The target is the catalytic subunit of molybdopterin synthase.

Target sequence: MADIDVKLLPETLDPVHEHAAFLACFGHLGAVTAFTGVVRAAAKDAIVDYLYLDWYPGMTEASMTAIAEMAAERFDVAALVIRHRCAEVKSGQPVVFVAAASAHRRAAFEAVDYMMDRLKSEAALWKREVGPEIDRWIEPTGKDAEDLQRWSKP

Starting binder, a 70-residue minibinder: SEEEEREERVRNMRAKIRRQVDGFKELLEAGRISKEDIAEFFRRMKEMFAENGLHENAEHLEKLMKELGL

Predicted starting complex, target first:
């Protein structure tokens, strides 16, 4: 049974601290991998000052926890972490940290990749990007759906 | 073309909404969230769609809520 730890954070995410804590607890397993997503200062056609991530207490975390549980069922991993920001996240700030620990490198990599694809497409979370010339909803793309389809096979 | 791109954007949004609804149904059946939680989340999302001129998406969401008995 995998150790699953999922938190939705209305305040600052510190990926360096999260990574160090995860290694301290689970590094003995042999393979640890992590992904950090950071808000970029530019979208395709405009400067971005911040993202606003709209969420619902309890429900958003439940949807993210379910994603981690699905990853633990699918991949041979012993520990999984999700830390996701909500509310306002300024450009340059981390918005998401996902980590997995396993005896096997491939399982750890695939679990993180899987959870990121599922979070982007399925989590109960919606995003706005705001800047001097934009204030707009971030729309899903066909690429999001294609990335998710990678996991449709056993 | 611009029309093809617009149609693709609508399809992508509807697909995402459907995936979220499917996930909510499973969480509801597992007792992890309530119908009231789902209704409130979608009410906020519908308001946001309407405020940003995304009326087709708001209408689609309204139909999905009705299918769920919300």
């Amino acid at each position: 049974m995998a150790d699953i730890d999922v938190k939705l954070l209305p305040e600052t995410l510190d990926p360096v601290h999260e990574h160090a804590a995860f290694l301290a607890c689970f590094g003995h397993l042999g393979a640890v991998t992590a992904f950090t997503g950071v808000v970029r200062a530019a979208a395709k056609d405009a400067i971005v000052d911040y993202l606003y991530l709209d969420w619902y207490p309890g429900m958003t975390e439940a949807s993210m926890t379910a994603i981690a549980e699905m990853a633990a069922e699918r991949f041979d991993v012993a520990a999984l972490v999700i830390r996701h920001r909500c509310a306002e996240v300024k450009s340059g700030q981390p918005v998401v940290f996902v980590a997995a620990a396993s005896a096997h490198r491939r399982a750890a990599f695939e679990a993180v990749d899987y959870m990121m694809d599922r979070l982007k497409s399925e989590a109960a979370l919606w995003k706005r990007e705001v800047g001097p010339e934009i204030d707009r909803w971030i729309e899903p793309t066909g690429k999001d759906a294609e990335d998710l389809q990678r996991w449709s096979k056993p | 073309s611009e029309e093809e791109e617009r149609e693709e954007r609508v399809r992508n949004m509807r697909a995402k909404i459907r995936r979220q609804v499917d996930g909510f149904k499973e969480l509801l059946e597992a007792g992890r969230i309530s119908k009231e939680d789902i209704a409130e989340f979608f009410r906020r999302m519908k308001e946001m769609f309407a405020e940003n001129g995304l009326h087709e998406n708001a209408e689609h969401l309204e139909k999905l809520m009705k299918e769920l008995g919300l």

Every structure and every effect on binding described here is a computed prediction, plausible but not measured.

The first variant has glutamine in place of Glu8 and Leu27, asparagine in place of Arg19 and histidine in place of Glu40. In the starting binder, Glu8 grazes the target's Gly142, Arg19 meets Glu122 and Leu148, Leu27 rests on Ala62 and Ser63, and Glu40 on Tyr56. The result is a large predicted loss, so the starting binder remains the working design. The variant cannot be placed reliably on the target, and no single edit can be blamed.

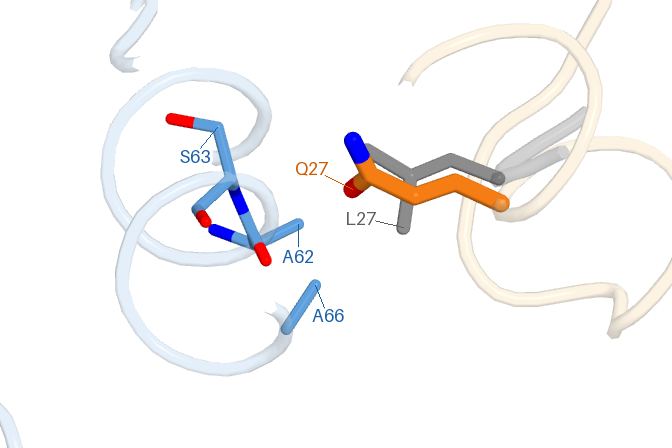
Glutamine (orange) in place of Leu27 (gray), with the target's Ala62, Ser63 and Ala66 in blue. Here and below, any dashes link polar atoms that lie close in one sampled model; some don't hold up in repeat predictions, and the text doesn't count them.

The next edit is arginine in place of Lys16, a first-helix residue that hydrogen-bonds to the target's Lys120 backbone and lies against Ser121, Trp126 and Pro140. Predicted binding is essentially unchanged, and lysine stays. Arginine keeps these contacts and also reaches the target's Leu125 backbone, suggesting that either long, basic side chain can serve.

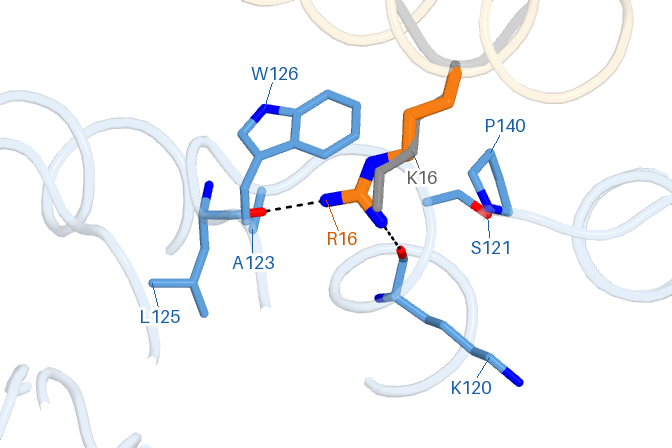
Arginine in place of Lys16, among the target's Lys120, Leu125 and Trp126.

Another variant combines methionine in place of Arg19, glutamine in place of Arg32, and leucine in place of Ile33 and Asp37. Arg19 touches the target's Glu122 and Leu148, Arg32 pairs with Glu69, Ile33 meets Met59, and Asp37 meets Tyr56. A large predicted loss rules the set out. Met19 shifts toward the target's Ser121, Pro140 and Ala145, both leucines touch Met59, and Gln32 hydrogen-bonds to Glu69. Removing positive charges beside target glutamates may contribute.

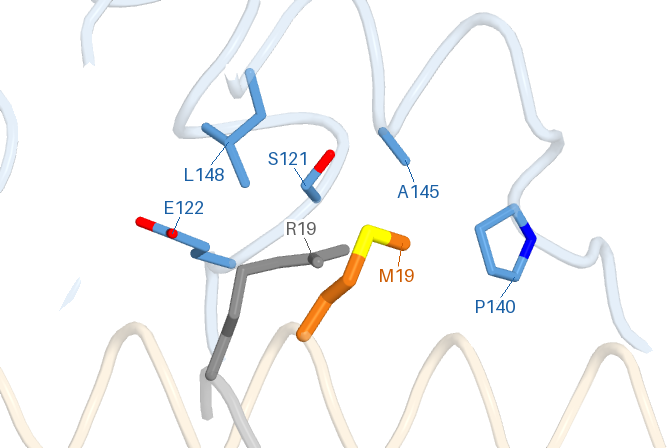
Methionine in place of Arg19, near the target's Ser121, Glu122 and Leu148.

On the binder's second helix, Arg44 forms a salt bridge with the target's Asp54 and a hydrogen bond to the Trp55 backbone. Tyrosine in place of Arg44 brings a predicted loss and is dropped. It hydrogen-bonds to the target's Asp54, but a neutral hydroxyl is probably a poor substitute for a charged partner.

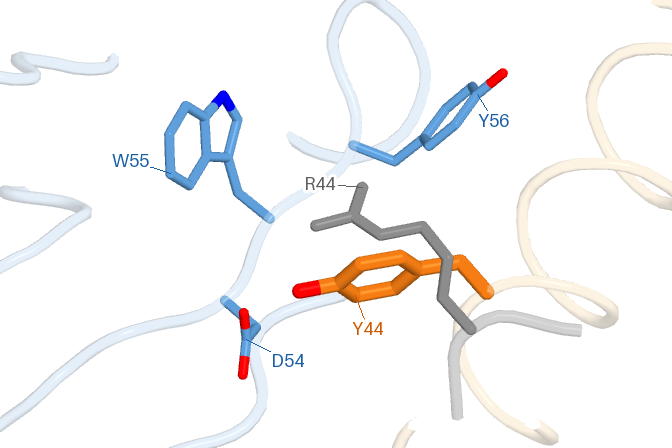
Tyrosine in place of Arg44, beside the target's Asp54, Trp55 and Tyr56.

Further along that helix comes asparagine in place of Phe49, which only brushes the target's Trp126 and Trp137. This gives a predicted gain and enters the working design. Asn49 makes no lasting contact itself, but the binder's Met48 now reaches the target's Trp126, and its Glu51 pairs with Arg128 and hydrogen-bonds to Trp137. The benefit seems indirect, perhaps because removing the ring lets the helix settle differently.

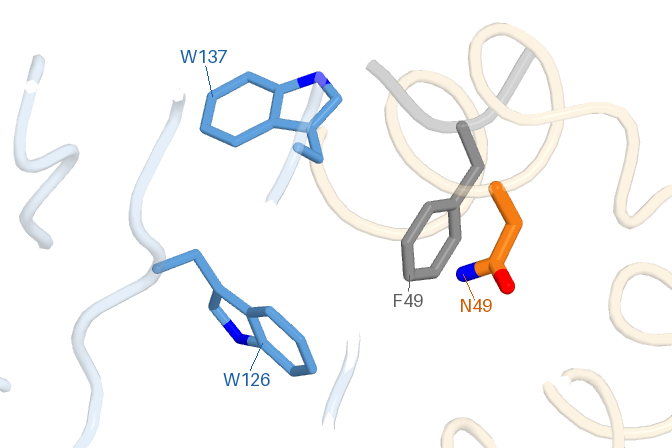
Asparagine in place of Phe49, near the target's Trp126 and Trp137.

The following variant has leucine in place of Lys16 and Phe41, valine in place of Ile38 and tyrosine in place of Arg44. Lys16 and Arg44 bond to the target's Lys120 and Asp54 respectively, Phe41 lies against Tyr56 and Met59, and Ile38 skims Met59. The predicted loss is large, and none is kept. Leu41 adds contact with the target's Trp126, but Leu16 cannot bond to Lys120 and Tyr44 leaves Asp54. These missing polar links may outweigh the added packing.

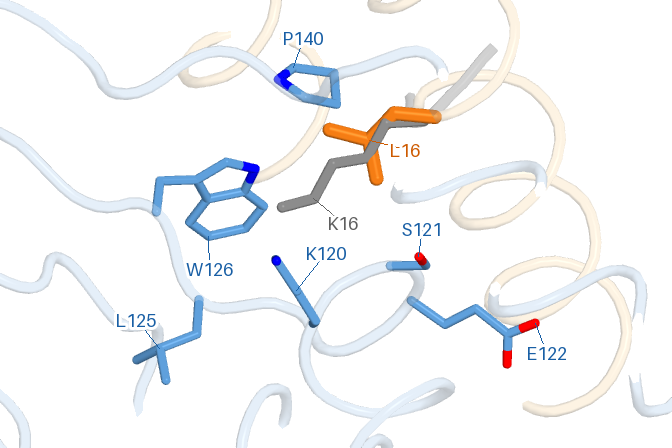
Leucine in place of Lys16, among the target's Lys120, Ser121, Trp126 and Pro140.

Tyrosine in place of Asn57 alters a third-helix position with no regular target contact. It leads to a predicted loss and is discarded. Tyr57 also stays clear of the target, although the binder's Lys16 and Ile17 lose touch with the target's Trp126. Local contacts do not explain this result.

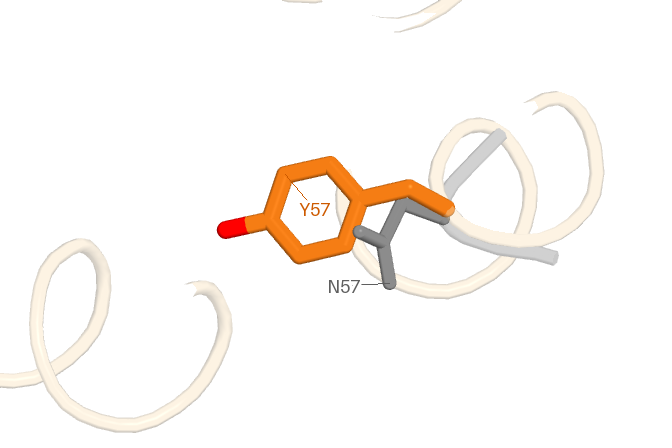
Tyrosine in place of Asn57, with no target residue near enough to show.

A first-helix variant carries tyrosine in place of Arg9, serine in place of Lys16, histidine in place of Arg19 and tryptophan in place of Phe24. The three basic residues engage the target's Glu139, Lys120 and Ser121 respectively, while Phe24 rests on Met59 and Ala124. The variant is rejected with a large predicted loss. No dependable binding arrangement emerges, possibly because so many polar anchors disappear together.

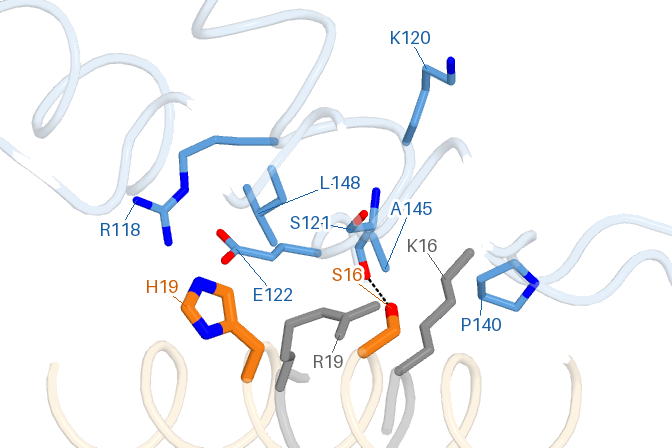
Serine in place of Lys16 and histidine in place of Arg19, near the target's Lys120, Ser121 and Glu122.

The binder's Asn12 sits against the target's Pro140 and Thr141. With phenylalanine in place of Asn12 there is a large predicted loss, so asparagine stays. The ring extends to the target's Gly142, but the binder's Met13 parts from Trp126 and its Lys16 from Lys120 and Ser121. Bulk against this target loop may lever the helix out of position.

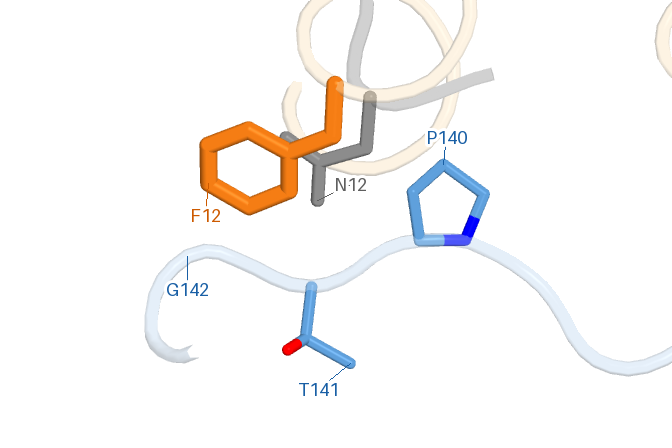
Phenylalanine in place of Asn12, beside the target's Pro140, Thr141 and Gly142.

Tyrosine in place of Arg44 now appears alone in the Asn49 background, where arginine contacts the target's Asp54, Trp55 and Tyr56. The outcome is a predicted loss, and arginine is retained. Tyr44 touches the target's Asp54, Tyr56 and Trp137, yet this broader packing apparently cannot replace the salt bridge and backbone bond.

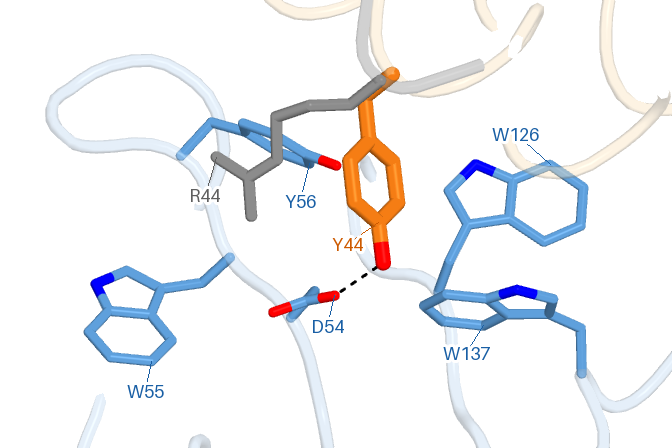
Tyrosine in place of Arg44, among the target's Asp54, Tyr56 and Trp137.

Next come glutamate in place of Ile38 and Met48, isoleucine in place of Glu51 and asparagine in place of Leu54. Ile38 and Leu54 lightly touch the target's Met59 and Glu139 respectively, Met48 lies on Trp126 and Trp137, and Glu51 bonds to Arg128 and Trp137. Together they incur a large predicted loss and are abandoned. Ile51 loses its partners, while Glu48 takes over the target's Arg128 but leaves the tryptophans and approaches the like-charged Asp54. Repulsion and lost nonpolar contact are plausible causes.

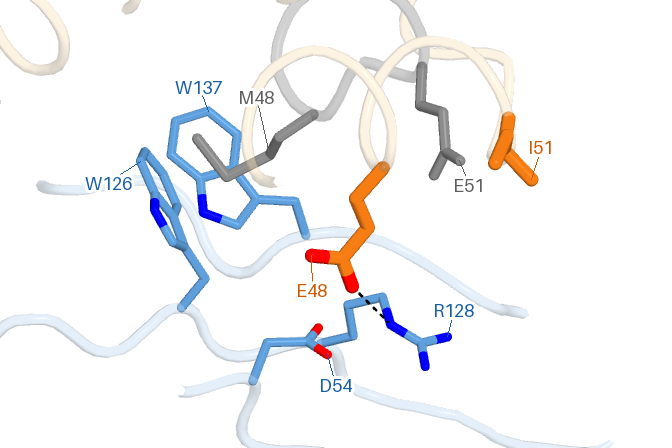
Glutamate in place of Met48 and isoleucine in place of Glu51, near the target's Asp54, Arg128 and Trp137.

Valine in place of Leu27 shortens a side chain that rests on the target's Ala62 and Ser63. A large predicted loss follows, and leucine remains. Val27 only grazes the target's Ala62 and Ala66. It probably lacks the reach to cover these small residues, and its branching close to the backbone is less suited to a helix.

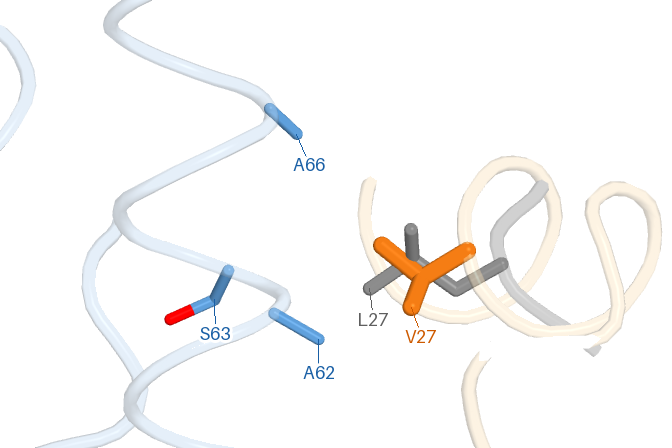
Valine in place of Leu27, facing the target's Ala62, Ser63 and Ala66.

Another first-helix variant has arginine in place of Lys16, isoleucine in place of Gly23, leucine in place of Phe24 and lysine in place of Glu26. Lys16 bonds to the target's Lys120 backbone and Phe24 touches Met59 and Ala124, while Gly23 and Glu26 have no consistent partner. The combination yields a predicted gain, and all four edits join the working design. Ile23 now packs against the target's Ser63, Ile67 and Glu122, Arg16 adds the Leu125 backbone, Leu24 keeps Met59, and Lys26 remains free. Filling the space beside glycine is an attractive explanation, since Arg16 alone made no difference earlier, but no variant isolates it.

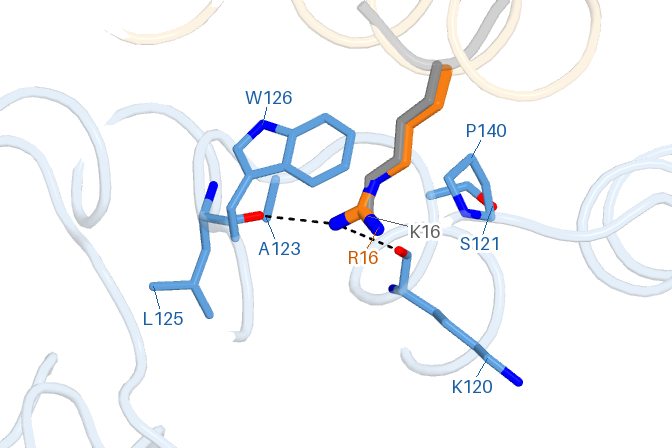
Arginine in place of Lys16, with the target's Lys120, Ser121, Leu125 and Trp126.

Lysine in place of Arg44 keeps a positive charge at the position contacting the target's Asp54, Trp55 and Tyr56. The prediction hardly moves, so arginine stays. Lys44 gives up the backbone bond to the target's Trp55 but preserves the Asp54 salt bridge and touches Trp126 and Trp137. Set against the tyrosine results, this points to charge as the main requirement.

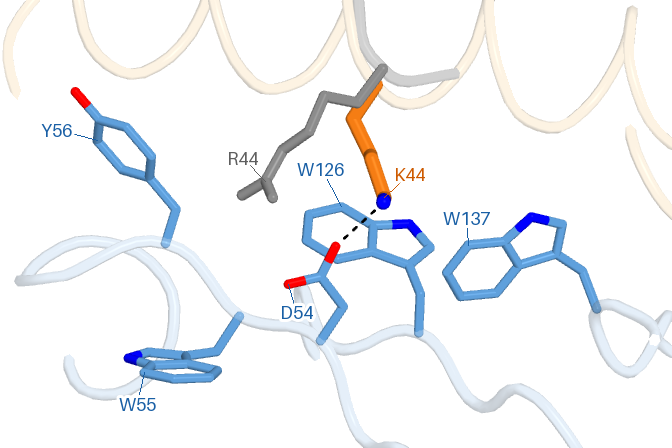
Lysine in place of Arg44, near the target's Asp54, Trp126 and Trp137.

A further variant has valine in place of Gln20, tyrosine in place of Phe41 and Arg44, and leucine in place of Met45. Gln20 hydrogen-bonds to the target's Trp126 and the Ala123 backbone, Phe41 meets Tyr56 and Met59, Arg44 pairs with Asp54, and Met45 touches Trp126. It shows a predicted loss and is not adopted. Tyr41 bonds to the target's Trp126 and Leu45 still touches it, but Val20 loses glutamine's hydrogen bonds. Tyr44, already unfavorable alone, could account for the result.

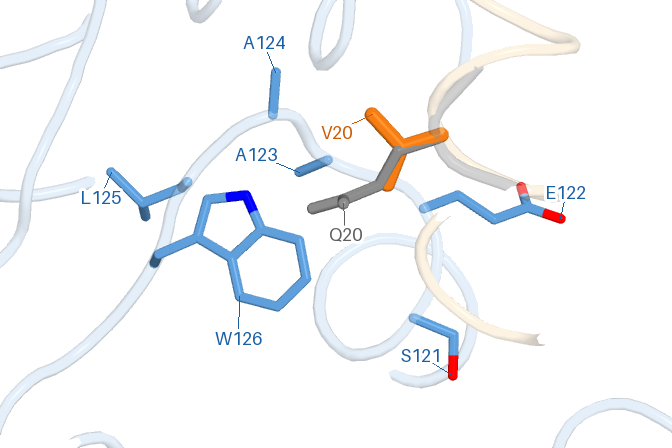
Valine in place of Gln20, beside the target's Glu122, Ala123, Ala124 and Trp126.

Tryptophan in place of Arg16 is then combined with valine in place of Gln20 and Phe41, and isoleucine in place of Met48. Arg16 and Gln20 bond to the target's backbone at Lys120, Ala123 and Leu125, Phe41 contacts Tyr56 and Met59, and Met48 contacts Trp126 and Trp137. A predicted loss leaves the working design unchanged. Val41 and Ile48 keep those partners, but Trp16 bonds to the target's Ser121 instead and Val20 only packs. The thinner hydrogen-bond network may be responsible.

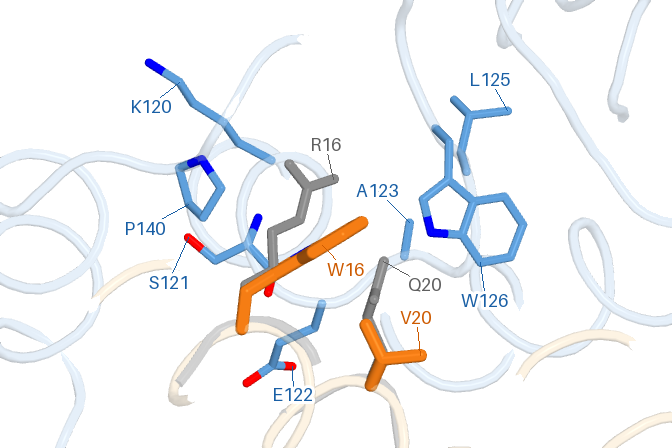
Tryptophan in place of Arg16 and valine in place of Gln20, near the target's Lys120, Ser121, Ala123 and Trp126.

The next variant has phenylalanine in place of Leu27, valine in place of Ile33, leucine in place of Asp37 and glutamate in place of Met48. Leu27 covers the target's Ala62 and Ser63, Ile33 and, faintly, Asp37 touch Met59, and Met48 spans Trp126 and Trp137. It is set aside after a large predicted loss. Val33 and Leu37 both meet the target's Met59, but Phe27 trades Ser63 for Ala66 and Glu48 loses Trp137. An acid against the tryptophans or a poorly fitting ring could each be costly.

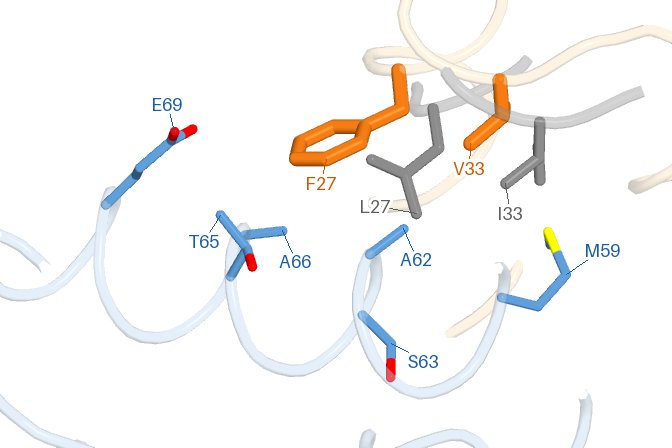
Phenylalanine in place of Leu27 and valine in place of Ile33, facing the target's Met59, Ala62, Ser63 and Ala66.

Tyrosine in place of Phe41 adds a hydroxyl to the ring lying against the target's Tyr56 and Met59. There is no clear predicted change, and phenylalanine is kept. Tyr41 also reaches the target's Ala124 and hydrogen-bonds to Trp126, a bond that may merely repay the cost of taking the hydroxyl out of water.

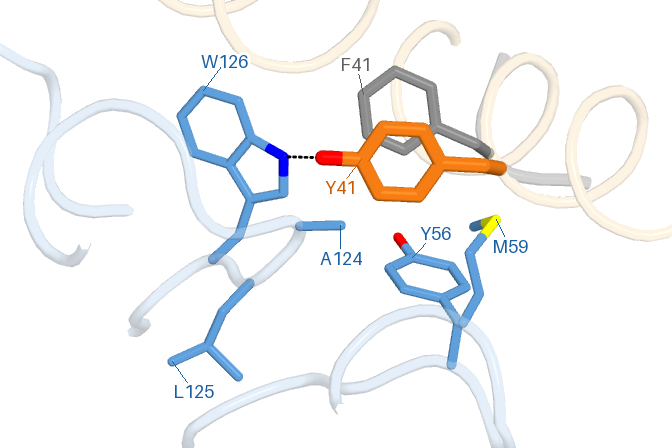
Tyrosine in place of Phe41, among the target's Tyr56, Met59, Ala124 and Trp126.

Another variant brings tryptophan in place of Asn12, leucine in place of Arg16, methionine in place of Gln20 and arginine in place of Leu54. Asn12 touches the target's Pro140 and Thr141, Arg16 and Gln20 bond to its backbone and lie against Trp126, and Leu54 grazes Glu139. These edits produce a large predicted loss and are dropped. Arg54 pairs with the target's Glu139, but Leu16 and Met20 lose the backbone bonds and Trp126. Those losses may compound the bulk of Trp12, which recalls phenylalanine at that position.

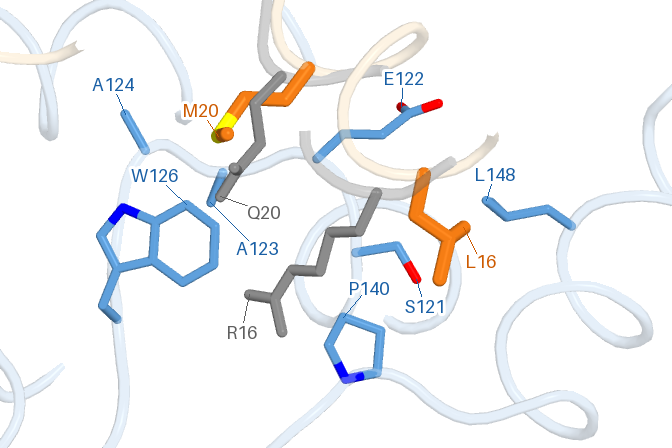
Leucine in place of Arg16 and methionine in place of Gln20, near the target's Ser121, Ala123 and Trp126.

The best design overall carries Arg16, Ile23, Leu24, Lys26 and Asn49. It shows a large predicted gain over the starting binder, with a confidently modelled interface.

Final sequence: SEEEEREERVRNMRARIRRQVDILKKLLEAGRISKEDIAEFFRRMKEMNAENGLHENAEHLEKLMKELGL

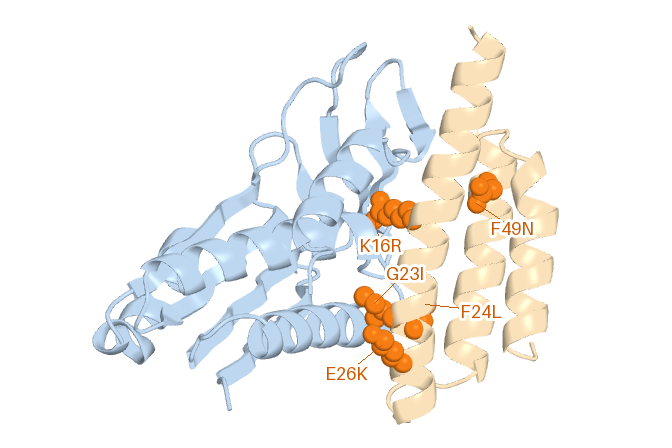
The final complex, with the target in pale blue, the binder in pale orange and the changed side chains as orange spheres.

The predictions favor a binder that surrounds the target's Trp126 with nonpolar side chains, here Met13, Ile17, Met45 and Met48, while supplying hydrogen bonds to the neighboring backbone. Arginine or lysine at binder position 16 and glutamine at 20 provide those bonds, though the evidence against other residues there comes from combined edits. The target helix running from Met59 to Ile67 is covered by the binder's Ile23, Leu24, Leu27 and Ile33, with the reach of leucine favored at 27. Either phenylalanine or tyrosine suits binder position 41.

Around this center, the predictions favor complementary charges, most clearly arginine or lysine at binder position 44 opposite the target's Asp54. The binder's Arg9, Arg32 and Glu51 likewise pair with the target's Glu139, Glu69 and Arg128, although none is tested alone. Asparagine is preferred to an aromatic ring at binder positions 12, 49 and 57, even though the last two lack a steady target contact. The changes to avoid are bulk at 12, valine at 27, tyrosine at 44 and, less certainly, an acid at 48. Extra packing does not by itself promise a predicted gain, especially when it replaces a salt bridge or a backbone hydrogen bond.